A nanobody against the helix and strand surface of an Auriculariales DRBM domain-containing protein

A surface that mixes aromatic, aliphatic and polar groups poses a double chemical problem: a binder must cover the nonpolar parts while leaving the polar ones hydrogen bonded or in water. The site studied here, on a DRBM domain-containing protein from Auriculariales, spread such a mixture across a helix, a neighbouring strand and a charged tail. All structures and binding outcomes described here were predicted by computation, and none was measured.

Target sequence: MSALDHWVMTLNNYFQTPGRRSTNELQWTETLAGATWTATVEVERVGSFRGTGASRKAAREMAAQAAYTWLTTDRRPA

Starting nanobody (VHH): QVQLVETGGGLVQPGGSLRLSCTASGFTFSNYYRTWYRQAPGKQRELVAVIFGDGLNTNYTDSVRGRFTISRDNTKNMVYLQMNSLKPEDTAVYYCNVQGRNSWGQGTQVTVSS

Computed backbone of the complex, before any changes:
């Protein structure tokens, strides 16, 4: 199973590392317009990330993927 | 095979603007996040901006936030960096990349000098 199936869990686990004690650093909002869910995760002191999808889960996964990717992107690649 | 070509660099005065373009050939990268990095002489290459495949999410390093805007055109497989309010410290070779792959183009030189 690839990490692509579990982005919300991956993001939560990122914040379980020492010095990142809980998911309290994350604030979720979700809205439904027509058949499209939009999920937004606000990552404390980092920014806001959005996802859309046909389900709440899909929208949350997209938002979490964007958040995790930003948090783990190599700032100074060789 | 992925090939990246950066264009749009040049010499500009402080406060000026430039628009960089990144052409990627060989594949369509609509699902991939795209990045701009820069490298000043004697320094490590550093992340400047990211735009995600969804087109909804972007982020920037603090030193360029509010001045630079990353965008993409998936129909042309293009990524752009609009650079406004340029400062001498923005002088660098600018590189685009795809999802952190270890494959780099030649870059495009941006020089901000009075």

Residues were numbered sequentially along each chain, without an antibody numbering scheme. In the starting model, the binder's CDR2 lay across the helix and strand, Tyr33 of its CDR1 touched the helix, and its framework met the tail. Each trial edited the parent sequence, meaning the best binder design up to that point.

(1) The CDR2 edits p.Val50Ile and p.Leu56Phe together ranked better than the starting design and were kept. Both positions retained their partners, residue 50 lying against target Trp70 and residue 56 against target Arg50. An extra carbon may have improved the fit to the indole, and an aromatic face can suit arginine, but the two contributions were not separated.

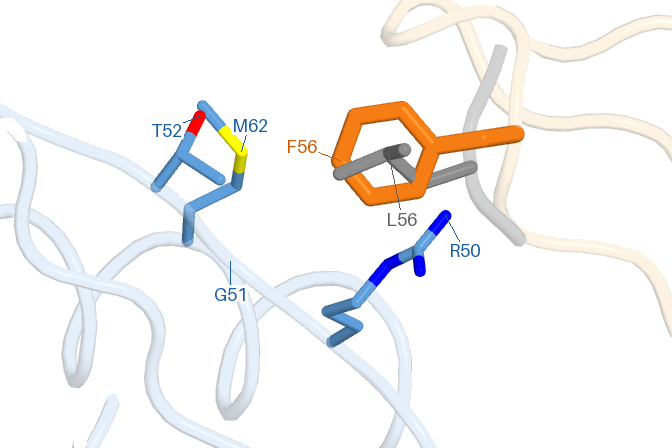
The p.Leu56Phe edit, with the old side chain in gray, the new one in orange, and target Arg50, Gly51, Thr52 and Met62 in blue. Only one of the repeated predictions is pictured each time, with dashes for its possible hydrogen bonds; the discussion ignores those that don't recur across predictions.

(2) Combining p.Tyr33Gln in CDR1 with p.Phe56Asp in CDR2 gave a variant that scored far below the parent sequence. The two rings had rested on target Thr69 and Arg50, respectively, and without them the binder could not be placed reliably. Aspartate might have been expected to pair with arginine, but any such attraction apparently failed to offset the lost packing.

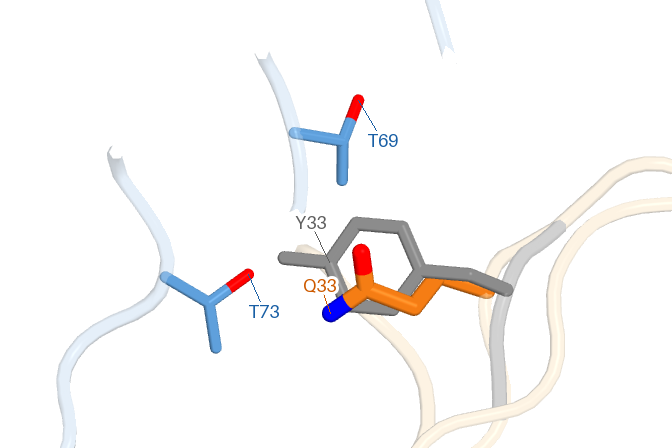
The p.Tyr33Gln edit beside target Thr69 and Thr73, with the variant overlaid on the parent's pose.

(3) With p.Ile50Ala and p.Asn57Gln, both in CDR2, predicted affinity decreased sharply. Binder Ile50 had contacted target Trp70, while binder Asn57 had hydrogen bonded to the backbone of target Arg50. No dependable binding mode emerged. Alanine may have left a gap, and the longer glutamine may have overshot its backbone partner; either could have accounted for the loss.

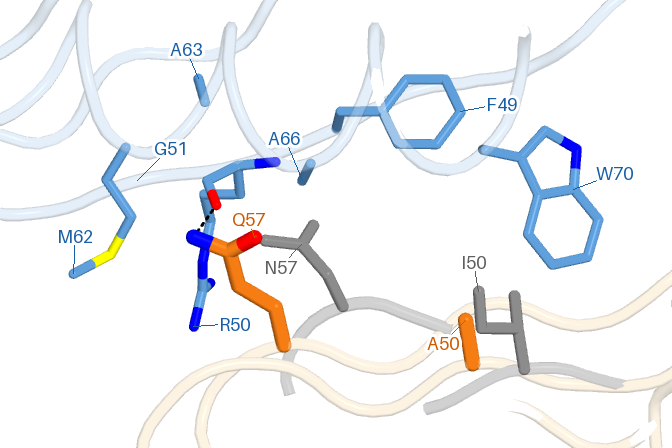
The p.Ile50Ala and p.Asn57Gln edits among target residues including Phe49, Arg50, Ala66 and Trp70.

(4) The single CDR2 edit p.Phe52Trp came out far behind in the prediction. Phenylalanine had sat against Ala66 and Thr69 of the target helix, whereas the tryptophan variant had no well-defined placement. The edit preserved aromatic character, so the bulk or shape of the indole was the likelier difficulty.

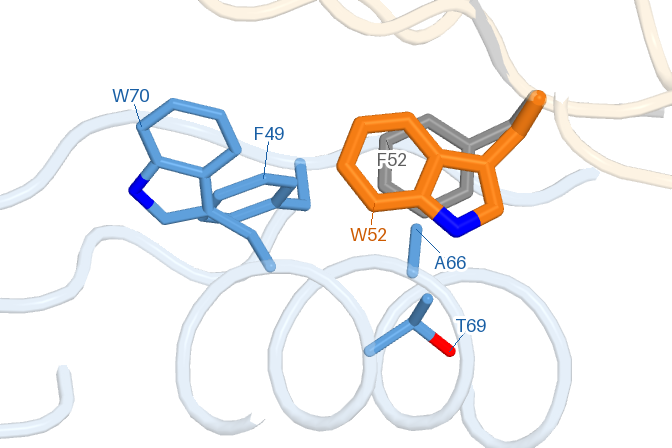
The p.Phe52Trp variant superimposed on the parent's pose, with target Phe49, Ala66, Thr69 and Trp70.

(5) The edit p.Asp54Glu in CDR2 increased predicted affinity and entered the parent sequence. Aspartate had only grazed target Arg50 and Met62, but glutamate settled against the methionine, probably because its additional methylene supplied reach and nonpolar surface at the same charge. Binder Asn57 also gained contact with target Phe49, and binder Asn59 formed a hydrogen bond to the backbone of target Val46.

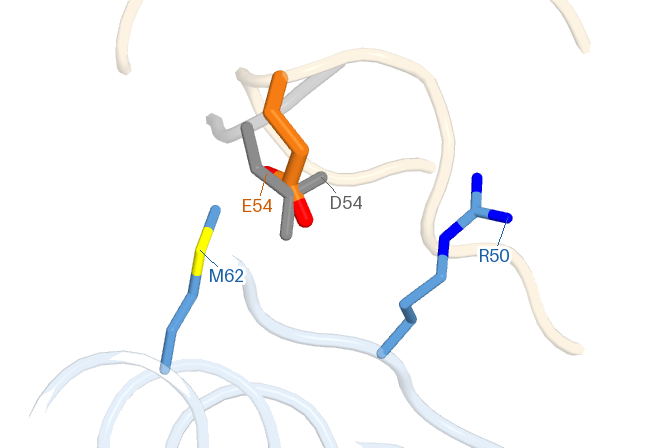
The p.Asp54Glu edit beside target Arg50 and Met62.

(6) The CDR2 pair p.Glu54Val and p.Asn57Tyr ranked far worse. Valine lost the contact with target Met62. Tyrosine still touched target Phe49 but gave up asparagine's packing against target Arg50 and Ala66, along with its backbone hydrogen bond. The binder shifted, separating its Asn59 from target Val46 and Phe49, and its Leu47 from target Thr73. A bulky ring may have been a poor substitute for a compact amide along the strand, although neither edit was tested alone.

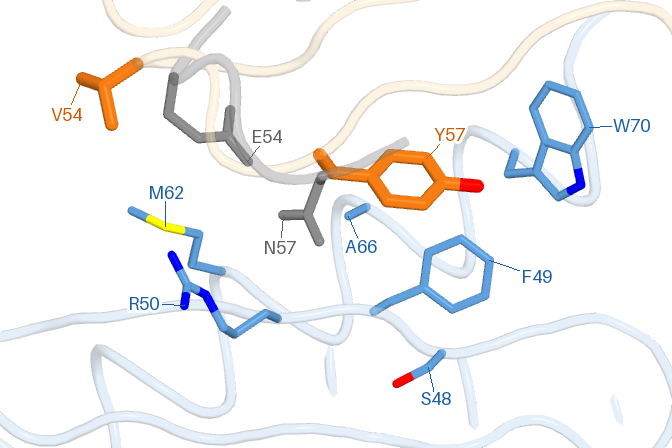
The p.Glu54Val and p.Asn57Tyr edits with target residues including Phe49, Arg50, Met62 and Ala66.

(7) A variant carrying p.Tyr33Val in CDR1 and p.Ile50Ala in CDR2 scored far below the parent sequence. Valine scarcely reached target Thr69, on which tyrosine had rested. Alanine still met target Trp70, and binder Phe52 picked up target Phe49. The two smaller side chains presumably covered less of the helix between them.

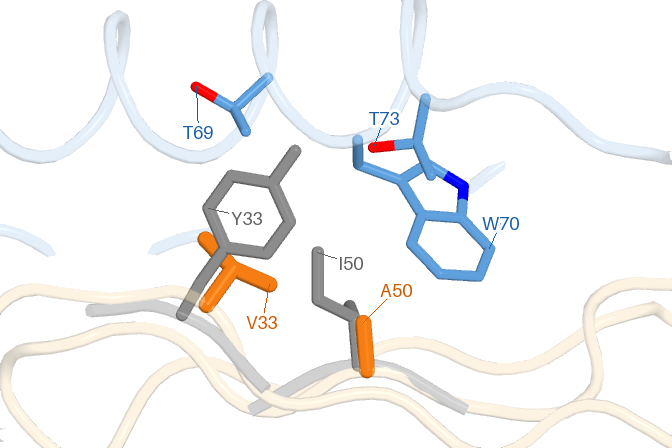
The p.Tyr33Val and p.Ile50Ala edits opposite target Thr69, Trp70 and Thr73.

(8) After p.Phe56Ile in CDR2, predicted affinity decreased. The ring had lain against target Arg50 and Met62, whereas isoleucine merely brushed target Arg50 and Thr52. The hydrogen bond from binder Asn59 to target Val46 also disappeared. Hydrophobicity alone therefore seemed insufficient, with a flat ring spanning these two long side chains better than a branched group.

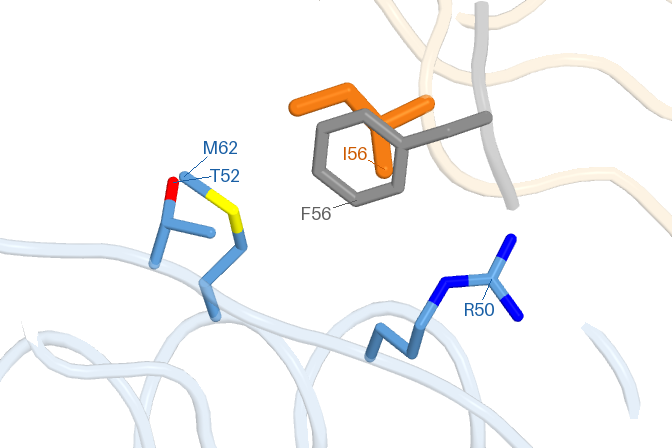
The p.Phe56Ile edit near target Arg50, Thr52 and Met62.

(9) Together, p.Asn31Asp in CDR1 and p.Gln99Asn in CDR3 came out ahead in the prediction and were carried forward. Neither position made a persistent target contact before or after. Binder Tyr32, however, now leaned on target Gln65 and Thr69. This suggested an indirect effect on loop conformation, which could not be assigned to either edit.

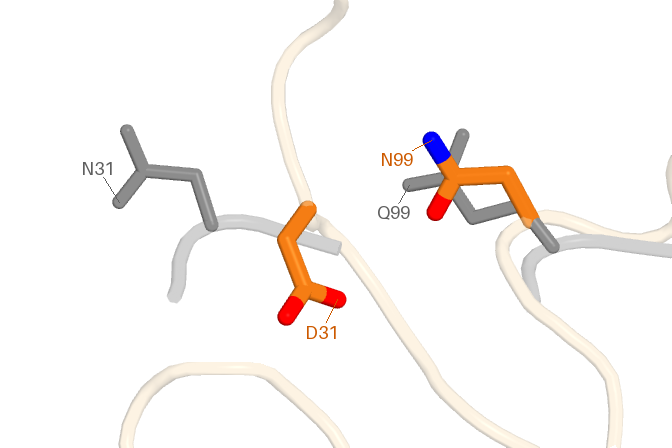
The p.Asn31Asp and p.Gln99Asn edits, with no target residue near enough to be drawn.

(10) On its own, p.Tyr33Leu in CDR1 ranked far worse. Tyrosine had packed against target Thr69, and with leucine the geometry of the complex became uncertain. Even a sizeable nonpolar side chain thus appeared unable to replace the phenol, whether for want of its ring or its hydroxyl.

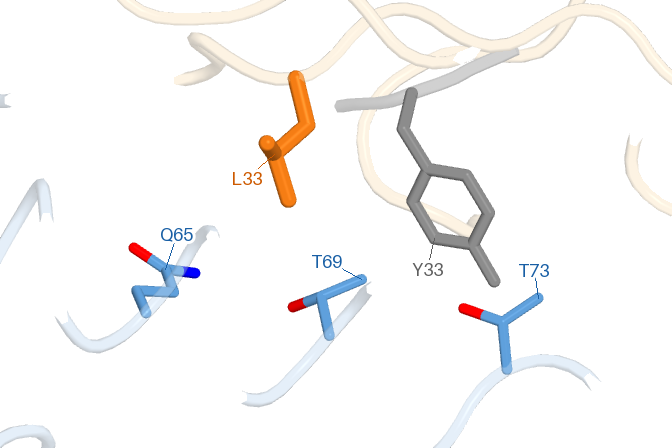
The p.Tyr33Leu edit with target Gln65, Thr69 and Thr73.

(11) The CDR2 edit p.Gly53Asp scored above the parent sequence and was retained. Neither glycine nor aspartate engaged the target consistently, so the contacts did not explain the gain. Replacing glycine restricts backbone motion and might have steadied the loop, but this remained conjecture.

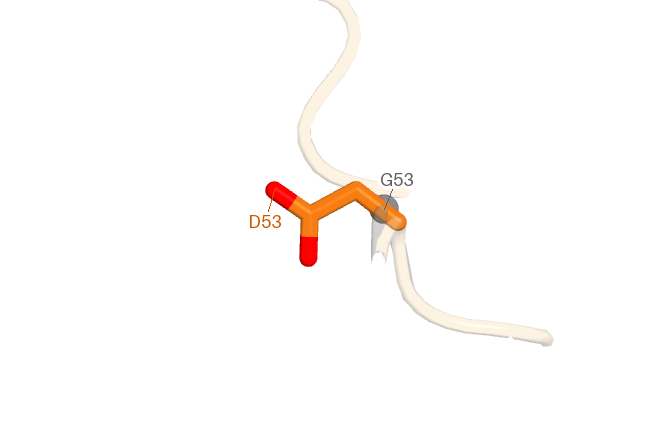
The p.Gly53Asp edit, with no target residue within drawing distance.

(12) Introducing p.Ile50Tyr into CDR2 greatly decreased predicted affinity. Isoleucine had contacted target Trp70; tyrosine kept that partner, added target Phe49 and Thr69, and hydrogen bonded to the backbone of target Ala66. Binder Phe52 also reached target Gln65. However, binder Tyr32 lost target Thr69, and binder Asn59 lost target Phe49. The large ring may have made its contacts by crowding an interface that already fitted closely.

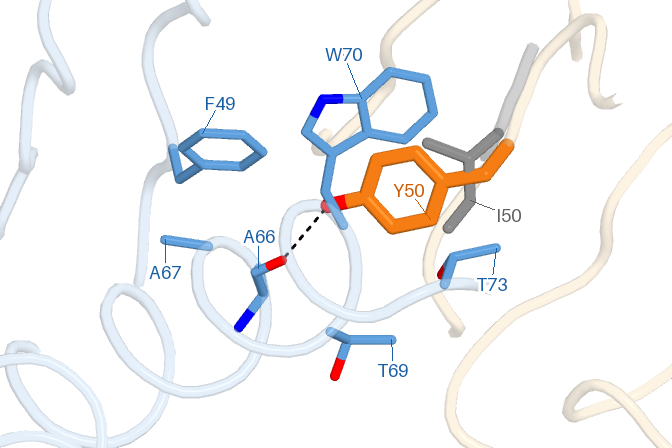
The p.Ile50Tyr edit among target residues including Phe49, Ala66, Thr69 and Trp70.

(13) The edits p.Phe52Val and p.Asn59Thr in CDR2 left the design far behind in the prediction. Binder Phe52 had covered target Ala66 and Thr69, while binder Asn59 had touched target Phe49 and Trp70 and bonded to the Val46 backbone. The variant could not be positioned with confidence. Both replacements were shorter and branched at the beta carbon, so either might have fallen short of its partners.

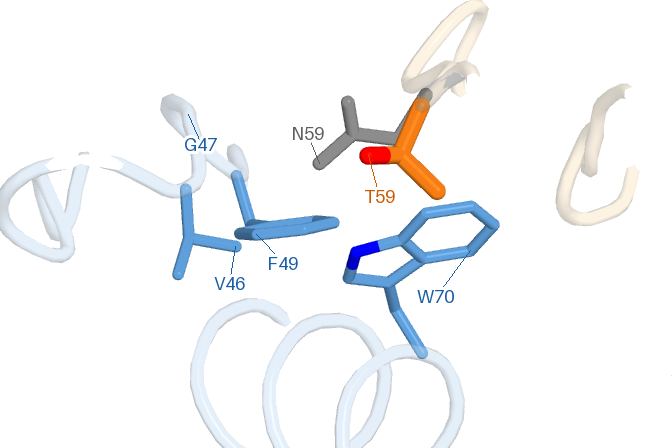
The p.Asn59Thr edit near target Val46, Gly47, Phe49 and Trp70, with the variant placed on the parent's pose.

(14) With p.Tyr33Asn in CDR1, the design scored far below the parent sequence. Packing against target Thr69 dwindled to a marginal touch, and binder Tyr32 withdrew from target Gln65 and Thr69. A new hydrogen bond from binder Arg65 to the backbone of target Val46 did not compensate. The ring at position 33 may therefore have helped to seat its neighbour as well.

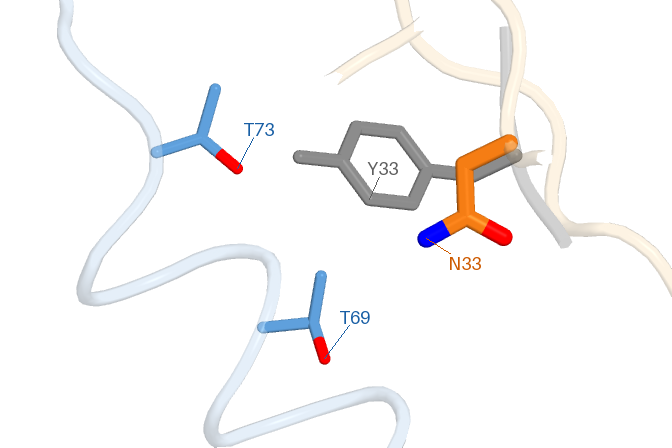
The p.Tyr33Asn edit beside target Thr69 and Thr73.

(15) The edit p.Phe52Met in CDR2 ranked far worse. Methionine preserved the contacts with target Ala66 and Thr69, but binder Tyr32 left target Gln65 and Thr69, and binder Asp53 replaced Glu54 against target Met62. Taken with the tryptophan and valine variants, this suggested that the position depended on the particular size and rigid shape of a phenyl ring.

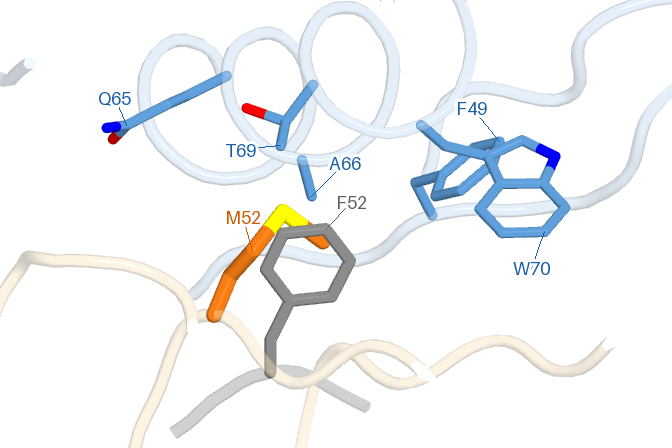
The p.Phe52Met edit with target Phe49, Gln65, Ala66, Thr69 and Trp70.

(16) When p.Tyr32Gln in CDR1 accompanied p.Asn59Val in CDR2, predicted affinity decreased steeply. Glutamine did not maintain tyrosine's contacts with target Gln65 and Thr69. Valine still met target Phe49 and Trp70, but the hydrogen bond to target Val46 went with the amide. Binder Phe56 parted from target Arg50 and Met62, and binder Asn57 from target Phe49, while binder Arg45 and Thr61 reached target Pro77 and Trp70, respectively. One or both edits appeared to have loosened the modelled hold on the strand.

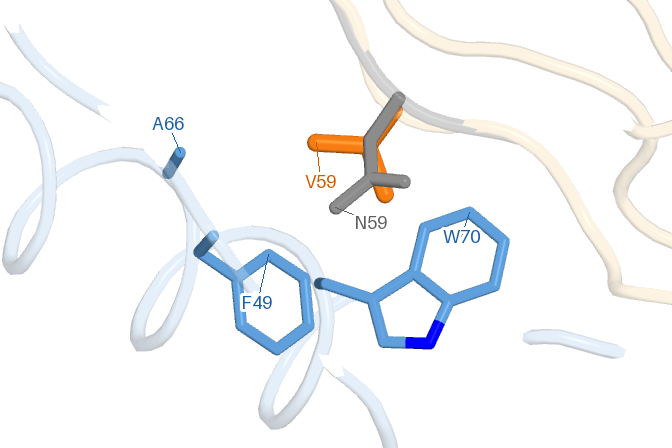
The p.Asn59Val edit near target Phe49, Ala66 and Trp70, with the parent binder overlaid on the variant's pose.

The best design overall was that of trial 11, which ranked far better than the start and had a confidently predicted interface. It carried p.Asn31Asp, p.Val50Ile, p.Gly53Asp, p.Asp54Glu, p.Leu56Phe and p.Gln99Asn.

Final sequence: QVQLVETGGGLVQPGGSLRLSCTASGFTFSDYYRTWYRQAPGKQRELVAIIFDEGFNTNYTDSVRGRFTISRDNTKNMVYLQMNSLKPEDTAVYYCNVNGRNSWGQGTQVTVSS

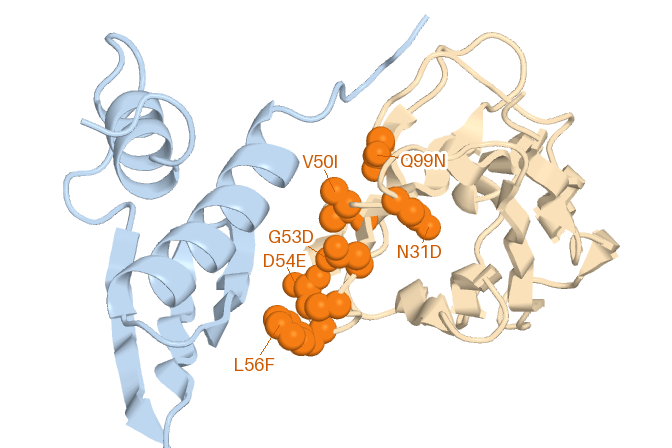
The final complex, with the target in pale blue, the binder in pale orange, and side chains differing from the start as orange spheres.

Against the target helix, the predictions favored binder aromatics at Tyr32, Tyr33 and Phe52, gathered around target Thr69, and the medium-sized aliphatic Ile50 against target Trp70. They also favored the reach of binder Glu54 toward target Met62 and the flat ring of binder Phe56 over target Arg50 and Met62. Along the strand, the binder's short amides Asn57 and Asn59 supplied hydrogen bonds to the target backbone, although each was changed only in paired edits. Binder Asp53, and Asp31 with Asn99, helped without steady contact. The framework residues Tyr37, Gln44, Leu47 and Trp104 met the target's tail but were never varied. The changes to avoid, on these predictions, were giving up the interface rings for aliphatic or polar side chains, putting bulkier aromatics at binder positions 50 and 52, and, less certainly, trimming position 50 to alanine or sacrificing the hydrogen bonds to the strand.